Engineer: The target is the flagellar protein FliT from Bacillales, or possibly one domain of it: MDELISALDKVTVEMVSRIHEASYEDLEKFVDERGLIVDQIIPYIDNGLDKRQQAEINRIFTHDEVLRERMQQLRDEALLKIKQINQAKLQKKSYEYYTVTDSYFIDKKN

The starting antibody Fv, numbered sequentially along each chain, is: VH: EVQLQQSGPELVKPGASVKMSCKASGYTFTSYYMHWVKQKPGQGLEWIGFIYPKDGVTKYNEKFKGKATLTSDKSSSTAYMELSSLTSKDSAVYYCARFGMYSSGDIYWGQGTTLTVSS VL: DVLMTQTPLSLPVSLGDQASISCRSSQSSNPFFLHDQLEWYLQKPGQSPKLLIYKVSYRYSGVPDRFSGSGSGTDFTLKISRVEAEDLGVYYCFQKHGTTATFGGGTKLEIK

The predicted pose of the binder on its target:
């Protein structure tokens, strides 16, 4: 367990230290890597961790607000660019109602 | 190829217990959760709980605590669910499924085991 | 325990219509997760459930782009831009809450 918590900490702190330089793709890879570690911790989160281990996990979680904000910022920037491209293509023939909030979908295939 | 092969249909009397199986193949059994899900005929899905076969840690939906018992056998790559004190309300199809709690990798479902509790 | 309220219970449509299904949770996802852990499944008669959408808005491999998911916190929506015959069946939302998880009650998408 301590090795998993240490791996979680290392991956998290490393991303936080370069968060302003990280691309959207870098953050997607980070989420996948961290997710594999998190899945190994989850079975023990309610029981099987001592007080020190719980405190370490809680400390690592203090970084998550910064991570969420950056991920949301980059996602919003990507969606805005897609909307601007689509609006430029459609302006000739269609000014019918169109909203980006209904089409919030991230497609990993492109 | 990942496969989850469940045991055959069960017909049991009220008050009895039943133990059904889910045999996994095509992956490292100890590295993934095994979940169990209930579905009454013509009704919705209910999550029962999971077992983590690496060391047998279990988590249960509160509704199923005391009703369901999840175990596994590493040597046969088989997960088990025992249902106790059976009533007609336990008549359902029961699925085993492999999925992560956080990571959203490949998801696999067994074919289901039909349980009928009848006098 | 977390409750998942799914609406409507039955959604009659004509082919080609837009469909919208709502899911409300009594509790947000566990803060341990960077994303809300909300999934949408489709189950056809006699089949196991099939994943459509994970982490609120990510389409699973092979899922047509007429399916879209949205929402955050406790309120989530699945939209189908143009319903096709292959889309008929029962839709379930599913939320993971750290070590536990809960299905919604289901929505039957059916022909008017």
């Amino acid at each position: 367990m301590d090795e998993l918590i240490s791996a979680l900490d290392k991956v998290t702190v490393e991303m936080v230290s370069r968060i302003h330089e990280a691309s959207y793709e870098d953050l997607e890879k980070f989420v996948d890597e961290r997710g594999l570690i998190v899945d190994q911790i989850i079975p023990y989160i309610d029981n099987g961790l001592d007080k020190r281990q719980q405190a370490e996990i809680n400390r690592i979680f203090t970084h998550d607000e910064v991570l969420r904000e950056r991920m949301q910022q980059l996602r919003d920037e990507a969606l805005l660019k897609i909307k601007q491209i689509n609006q430029a293509k459609l302006q000739k023939k269609s000014y019918e109602y169109y909203t980006v909030t209904d089409s919030y979908f991230i497609d990993k295939k492109n | 190829e990942v496969q989850l092969q469940q045991s055959g249909p069960e017909l049991v009397k009220p008050g009895a217990s039943v133990k059904m199986s889910c045999k996994a193949s095509g992956y490292t059994f100890t590295s993934y959760y095994m979940h169990w899900v209930k579905q009454k005929p013509g009704q919705g899905l209910e999550w029962i709980g999971f077992i983590y076969p690496k060391d047998g840690v279990t988590k249960y939906n509160e509704k199923f605590k005391g009703k369901a018992t999840l175990t596994s056998d590493k040597s046969s790559s088989t997960a088990y669910m025992e249902l106790s004190s059976l009533t007609s309300k336990d008549s359902a199809v029961y699925y085993c499924a492999r999925f992560g709690m956080y990571s959203s990798g490949d998801i696999y479902w067994g074919q289901g085991t039909t349980l009928t509790v009848s006098s | 325990d977390v409750l998942m309220t799914q609406t409507p219970l039955s959604l009659p449509v004509s082919l080609g219509d837009q469909a919208s299904i709502s899911c409300r949770s009594s509790q947000s996802s566990n803060p341990f997760f960077l994303h809300d852990q909300l999934e949408w499944y489709l189950q056809k008669p006699g089949q196991s459930p099939k994943l459509l959408i994970y982490k609120v808005s990510y389409r699973y491999s092979g899922v047509p782009d007429r399916f879209s998911g949205s929402g955050s916190g406790t309120d989530f929506t699945l939209k189908i831009s143009r319903v096709e015959a292959e889309d008929l069946g029962v839709y379930y939302c599913f939320q993971k809450h750290g070590t536990t998880a809960t299905f919604g009650g289901g929505t039957k998408l059916e022909i008017k």

Where does it sit?

Analyst: On a mostly helical surface. The VH loops cover D39, I42, P43, Y44 and D46, while VL CDR-L1 reaches F30, V31, F61 and L67. Binder residues carry VH or VL; the rest are FliT's. Every structure and binding effect here is computed, and none of these antibodies has been made or assayed.

Engineer: What does VH M101F do in CDR-H3?

Analyst: It is predicted to weaken binding sharply. The methionine lies against I42 and hydrogen-bonds to D39 through its backbone. The variant has no reliable pose, so the cause is unclear.

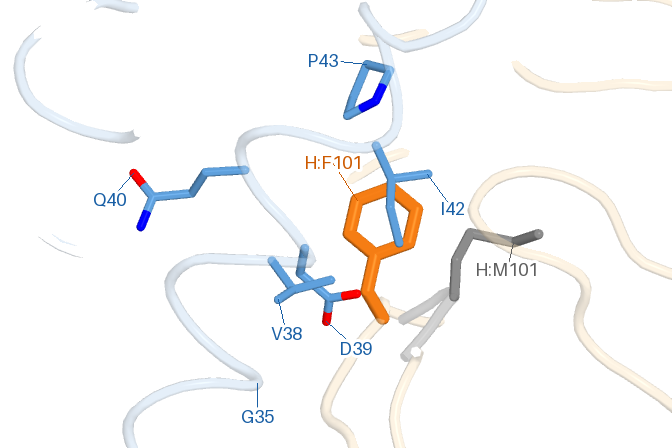
VH M101F overlaid on the earlier pose near D39 and I42, with the old side chain gray, the new one orange and target residues blue. These views use one predicted model apiece and draw its polar contacts as dashes; the text goes by what most predictions agree on, which may be fewer bonds.

Engineer: And VH Y33I, F50S and V57A together?

Analyst: They come out far behind in the prediction. VH Y33 hydrogen-bonds to the D39 backbone and touches P43, VH V57 covers P43 and Y44, and VH F50 has no stable contact. Shrinking all three may remove support, but no dependable pose emerges.

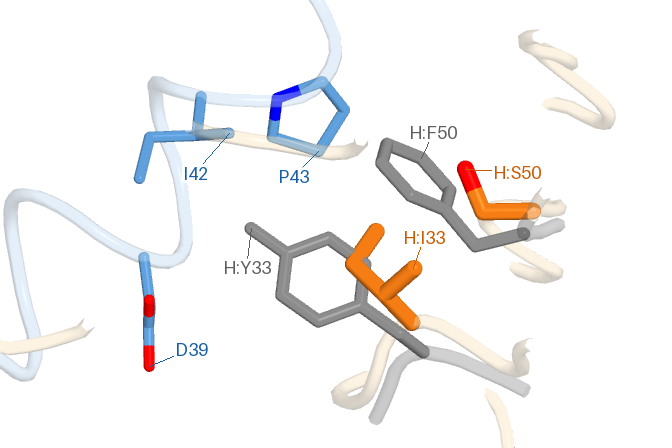
VH Y33I and F50S overlaid on the earlier pose beside D39, I42 and P43.

Engineer: How about VL K55N with R59K in CDR-L2?

Analyst: The pair badly underperforms in silico. VL K55 only grazes V31, and VL R59 rests against F105. Those modest contacts hardly explain the drop, and the variant cannot be placed with confidence.

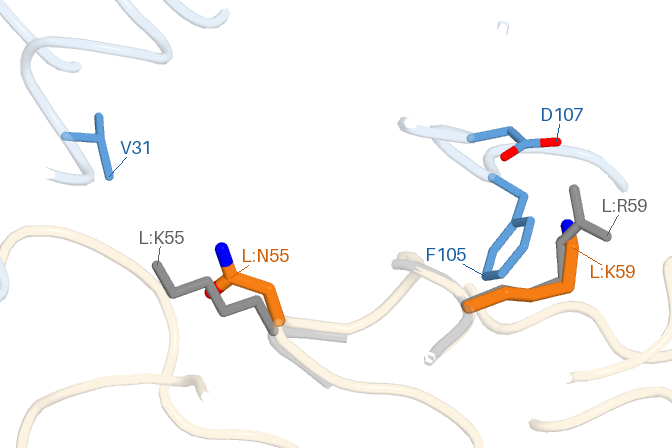
VL K55N and R59K overlaid on the earlier pose near V31, F105 and D107.

Engineer: Suppose a step combines VH G100R, VH M101F and VL G98I.

Analyst: That comes out ahead in the prediction and becomes the working design. Both glycines scarcely reach FliT. In a shifted pose, VH R100 lies against D39, a natural charge partner, and VL I98 meets hydrophobic I45. VH F101 keeps the methionine's contacts, VH Y102 gains V31, and VL T99 loosens from I42. Since VH M101F alone fares poorly, its companions seem to matter, though neither is isolated.

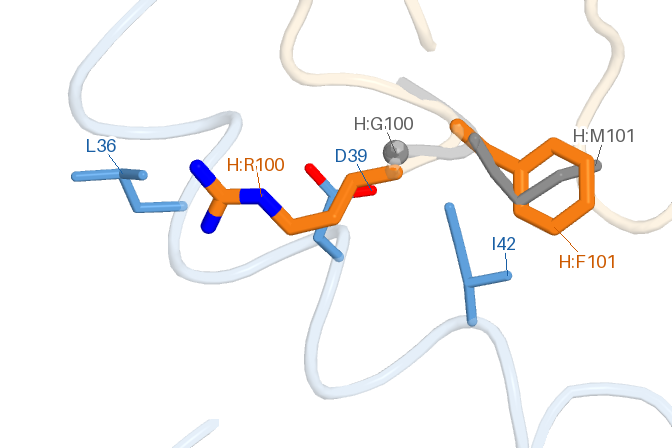
VH G100R and M101F beside L36, D39 and I42.

Engineer: What about VL T99S in CDR-L3?

Analyst: Predicted binding is essentially unchanged, so threonine stays. Both residues just brush I42, I45 and D46, suggesting that the methyl group contributes little.

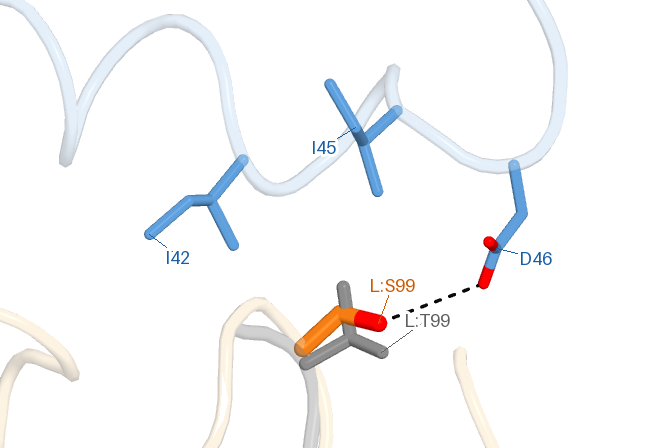
VL T99S near I42, I45 and D46.

Engineer: And VH R100P with VL L34R?

Analyst: This step underperforms in silico. Proline gives up the positive charge and nearly all contact with D39. The leucine sits against V31 and D64, whereas arginine only skims the stretch from F61 to R68. As the pose moves, VL F32 gains I45, but VL P31 loses its backbone hydrogen bond to R68, VH Y52 leaves Y44 and VH Y102 leaves V31. Either change could be responsible.

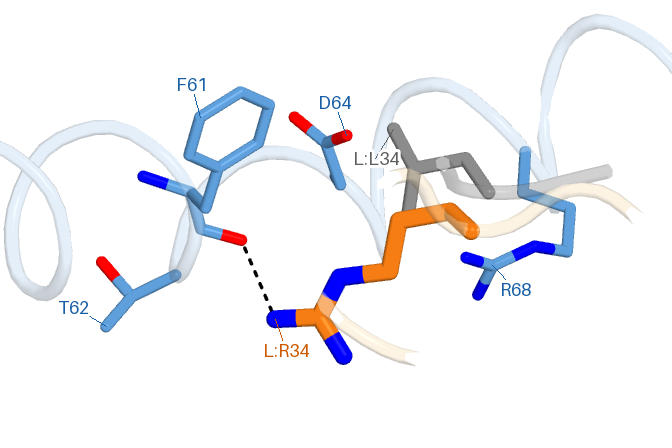
VL L34R near F61, T62, D64 and R68, with the old binder overlaid on the new pose.

Engineer: How does VL Y58H fare?

Analyst: It comes out about level in the prediction and is not kept. The tyrosine hydrogen-bonds to E28, while the shorter histidine makes no lasting contact, so that bond appears dispensable here.

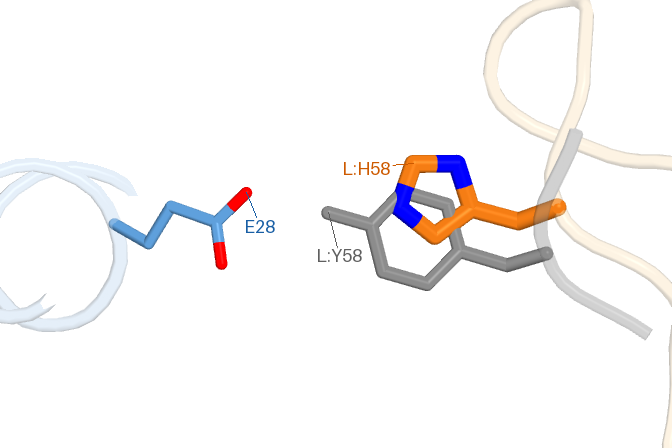
VL Y58H beside E28.

Engineer: What happens with VH V57D, VH Y102T and VL T99G?

Analyst: They are predicted to weaken binding greatly. Aspartate puts a charge where valine covers P43 and Y44, and threonine removes a ring spanning V31, G35 and V38. VL T99 has little contact to lose. The VH changes are plausible causes, but there is no trustworthy pose to check.

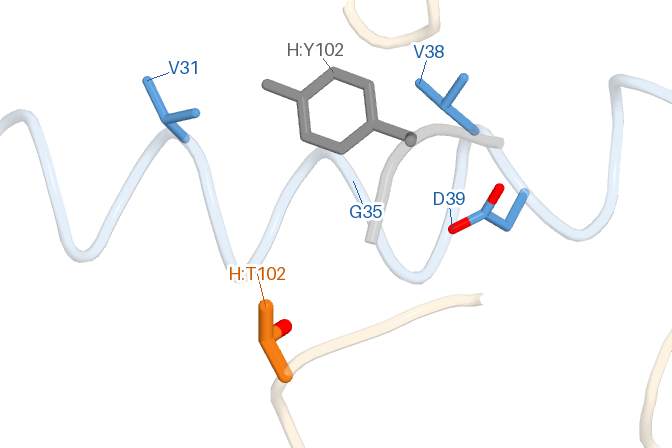
VH Y102T overlaid on the earlier pose near V31, G35, V38 and D39.

Engineer: And VH F101L with VL I98G?

Analyst: The prediction puts them behind. Leucine preserves the D39 backbone bond and the I42 contact, but glycine gives up I45. VL F33 and VL T99 pick up I42, while VH Y52 loses Y44 and VH Y102 loses V31. This fits a useful role for VL I98 without proving it.

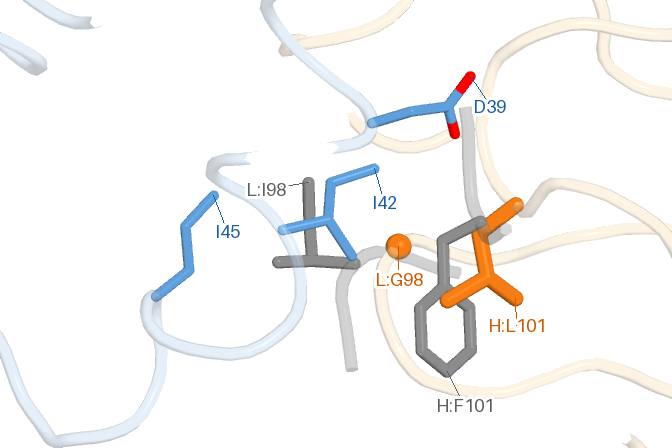
VH F101L and VL I98G near D39, I42 and I45.

Engineer: What do VH K59P and S103A do?

Analyst: Together they underperform in silico. Proline forfeits the lysine's salt bridge to D46. Alanine keeps the backbone bond to D39 but lacks serine's hydroxyl for the side-chain bond. In the altered pose, VL L34 trades V31 for M71, and VL F33 and VL T99 gain I42, apparently too little to offset the polar losses.

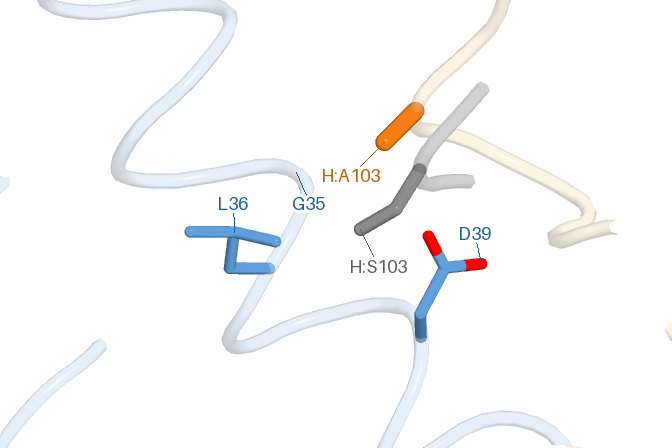
VH S103A beside G35, L36 and D39.

Engineer: How about VH Y52H with Y102H?

Analyst: This pair outperforms in silico and becomes the working design. VH H52 barely reaches P43, where tyrosine covers both P43 and Y44. VH H102 gives up V31 and V38 but keeps G35 and the D39 backbone bond, and its polar ring hydrogen-bonds to D32. The pose shifts, bringing VH R100 onto L36, VL F32 onto I45 and VL F33 onto G35. VH S103 loses its bonds to D39, so those seem not to be essential.

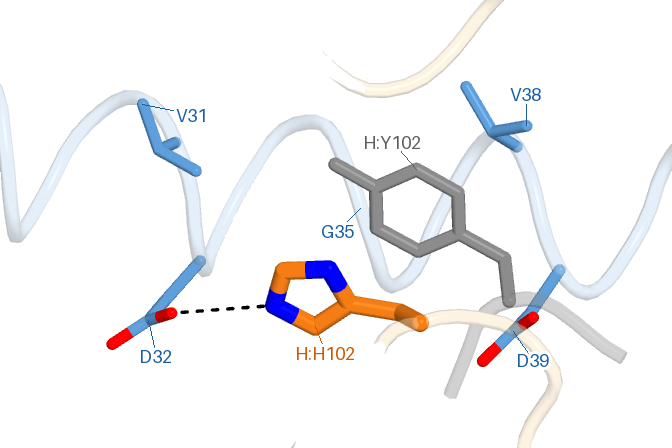
VH Y102H among V31, D32, G35, V38 and D39.

Engineer: And VH F101Y with VL L34V and S57Q?

Analyst: Those come out well behind in the prediction, by a wide margin. VH Y101 keeps the phenylalanine's contacts but brings a hydroxyl to a position beside hydrophobic I42. The shorter VL V34 holds V31, L67 and R68 while losing F30, R34, D64 and M71. In the new pose it gains a backbone bond to R68, and VL P31 loses one. VL Q57 hydrogen-bonds to R75, where serine has no partner. The lost leucine packing is a plausible cost, though not isolated.

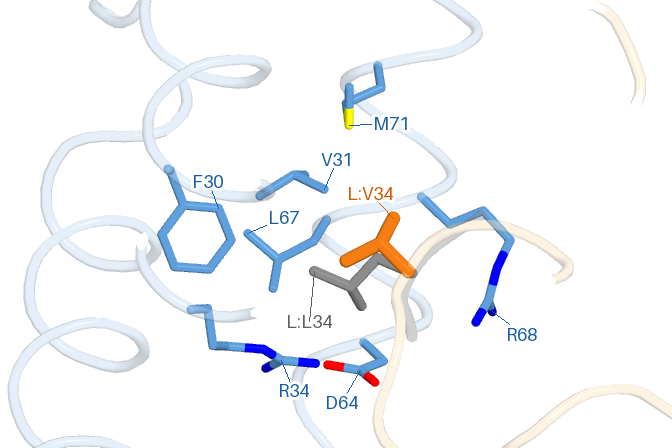
VL L34V near F30, V31, R34, D64, L67, R68 and M71.

Engineer: What about VH F101T with VL Y60R?

Analyst: Binding is predicted to weaken severely, and the pose becomes uncertain. Small, polar threonine may cover I42 poorly. VL Y60 only grazes K108, though an arginine there could repel that lysine.

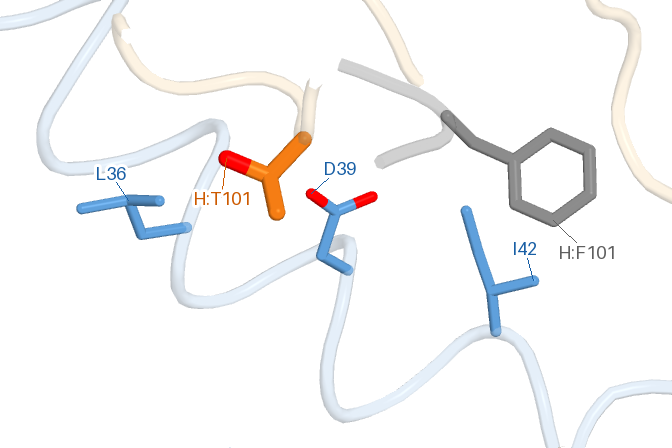
VH F101T overlaid on the earlier pose near L36, D39 and I42.

Engineer: And VH H52Y alone?

Analyst: It is predicted to strengthen binding and is kept. The larger ring again covers P43 and Y44, and VH K59 settles against D46 as the pose adjusts. This suggests that the earlier histidine pair owes its gain to VH Y102H.

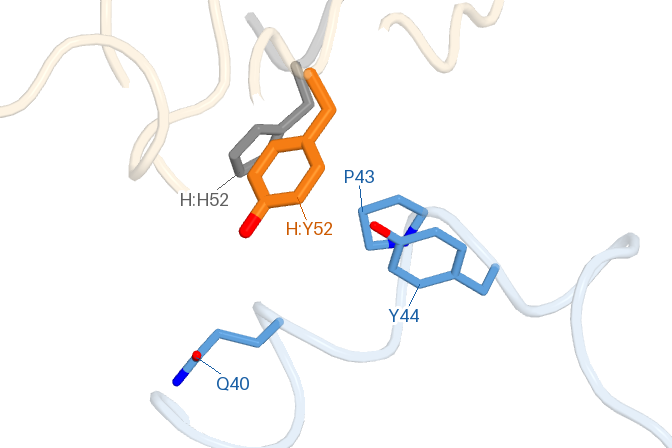
VH H52Y beside Q40, P43 and Y44.

Engineer: Which design is best overall?

Analyst: The one carrying VH G100R, M101F and Y102H with VL G98I: VH: EVQLQQSGPELVKPGASVKMSCKASGYTFTSYYMHWVKQKPGQGLEWIGFIYPKDGVTKYNEKFKGKATLTSDKSSSTAYMELSSLTSKDSAVYYCARFRFHSSGDIYWGQGTTLTVSS VL: DVLMTQTPLSLPVSLGDQASISCRSSQSSNPFFLHDQLEWYLQKPGQSPKLLIYKVSYRYSGVPDRFSGSGSGTDFTLKISRVEAEDLGVYYCFQKHITTATFGGGTKLEIK

It comes out far ahead of the start in the prediction, with moderate confidence in its modelled interface.

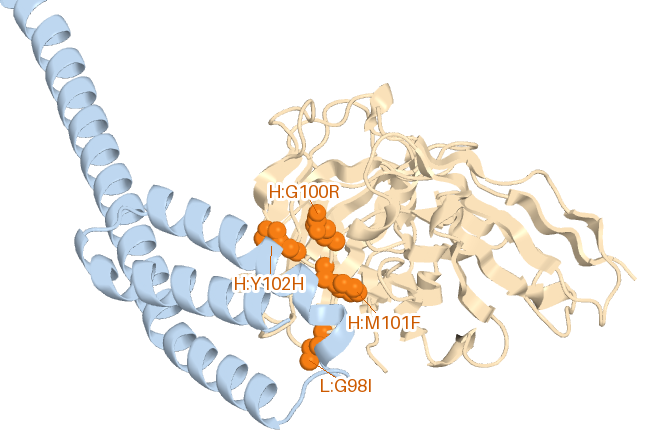
The final complex, with FliT pale blue, the binder pale orange and side chains that differ from the start as orange spheres.

Engineer: So what does FliT want from a binder?

Analyst: The predictions favor polar partners for its acidic residues and hydrophobic cover beside them. D39 is central, taking a salt bridge from VH R100 and hydrogen bonds involving VH Y33 and the backbones of VH F101 and VH H102. D32 pairs with VH H102 and VL K55, and D46 with VH K59. Tyrosine at VH 52 suits P43 and Y44, VH F101 covers I42, and VL F32, F33 and L34 spread over the patch that includes F30, V31, V38, I45, F61 and L67.

They disfavor histidine at VH 52, and phenylalanine at VH 101 without its accompanying changes. On weaker evidence from combined steps, they also argue against polar residues at VH 101, proline at VH 59 or VH 100, glycine back at VL 98, and shortening or charging VL L34.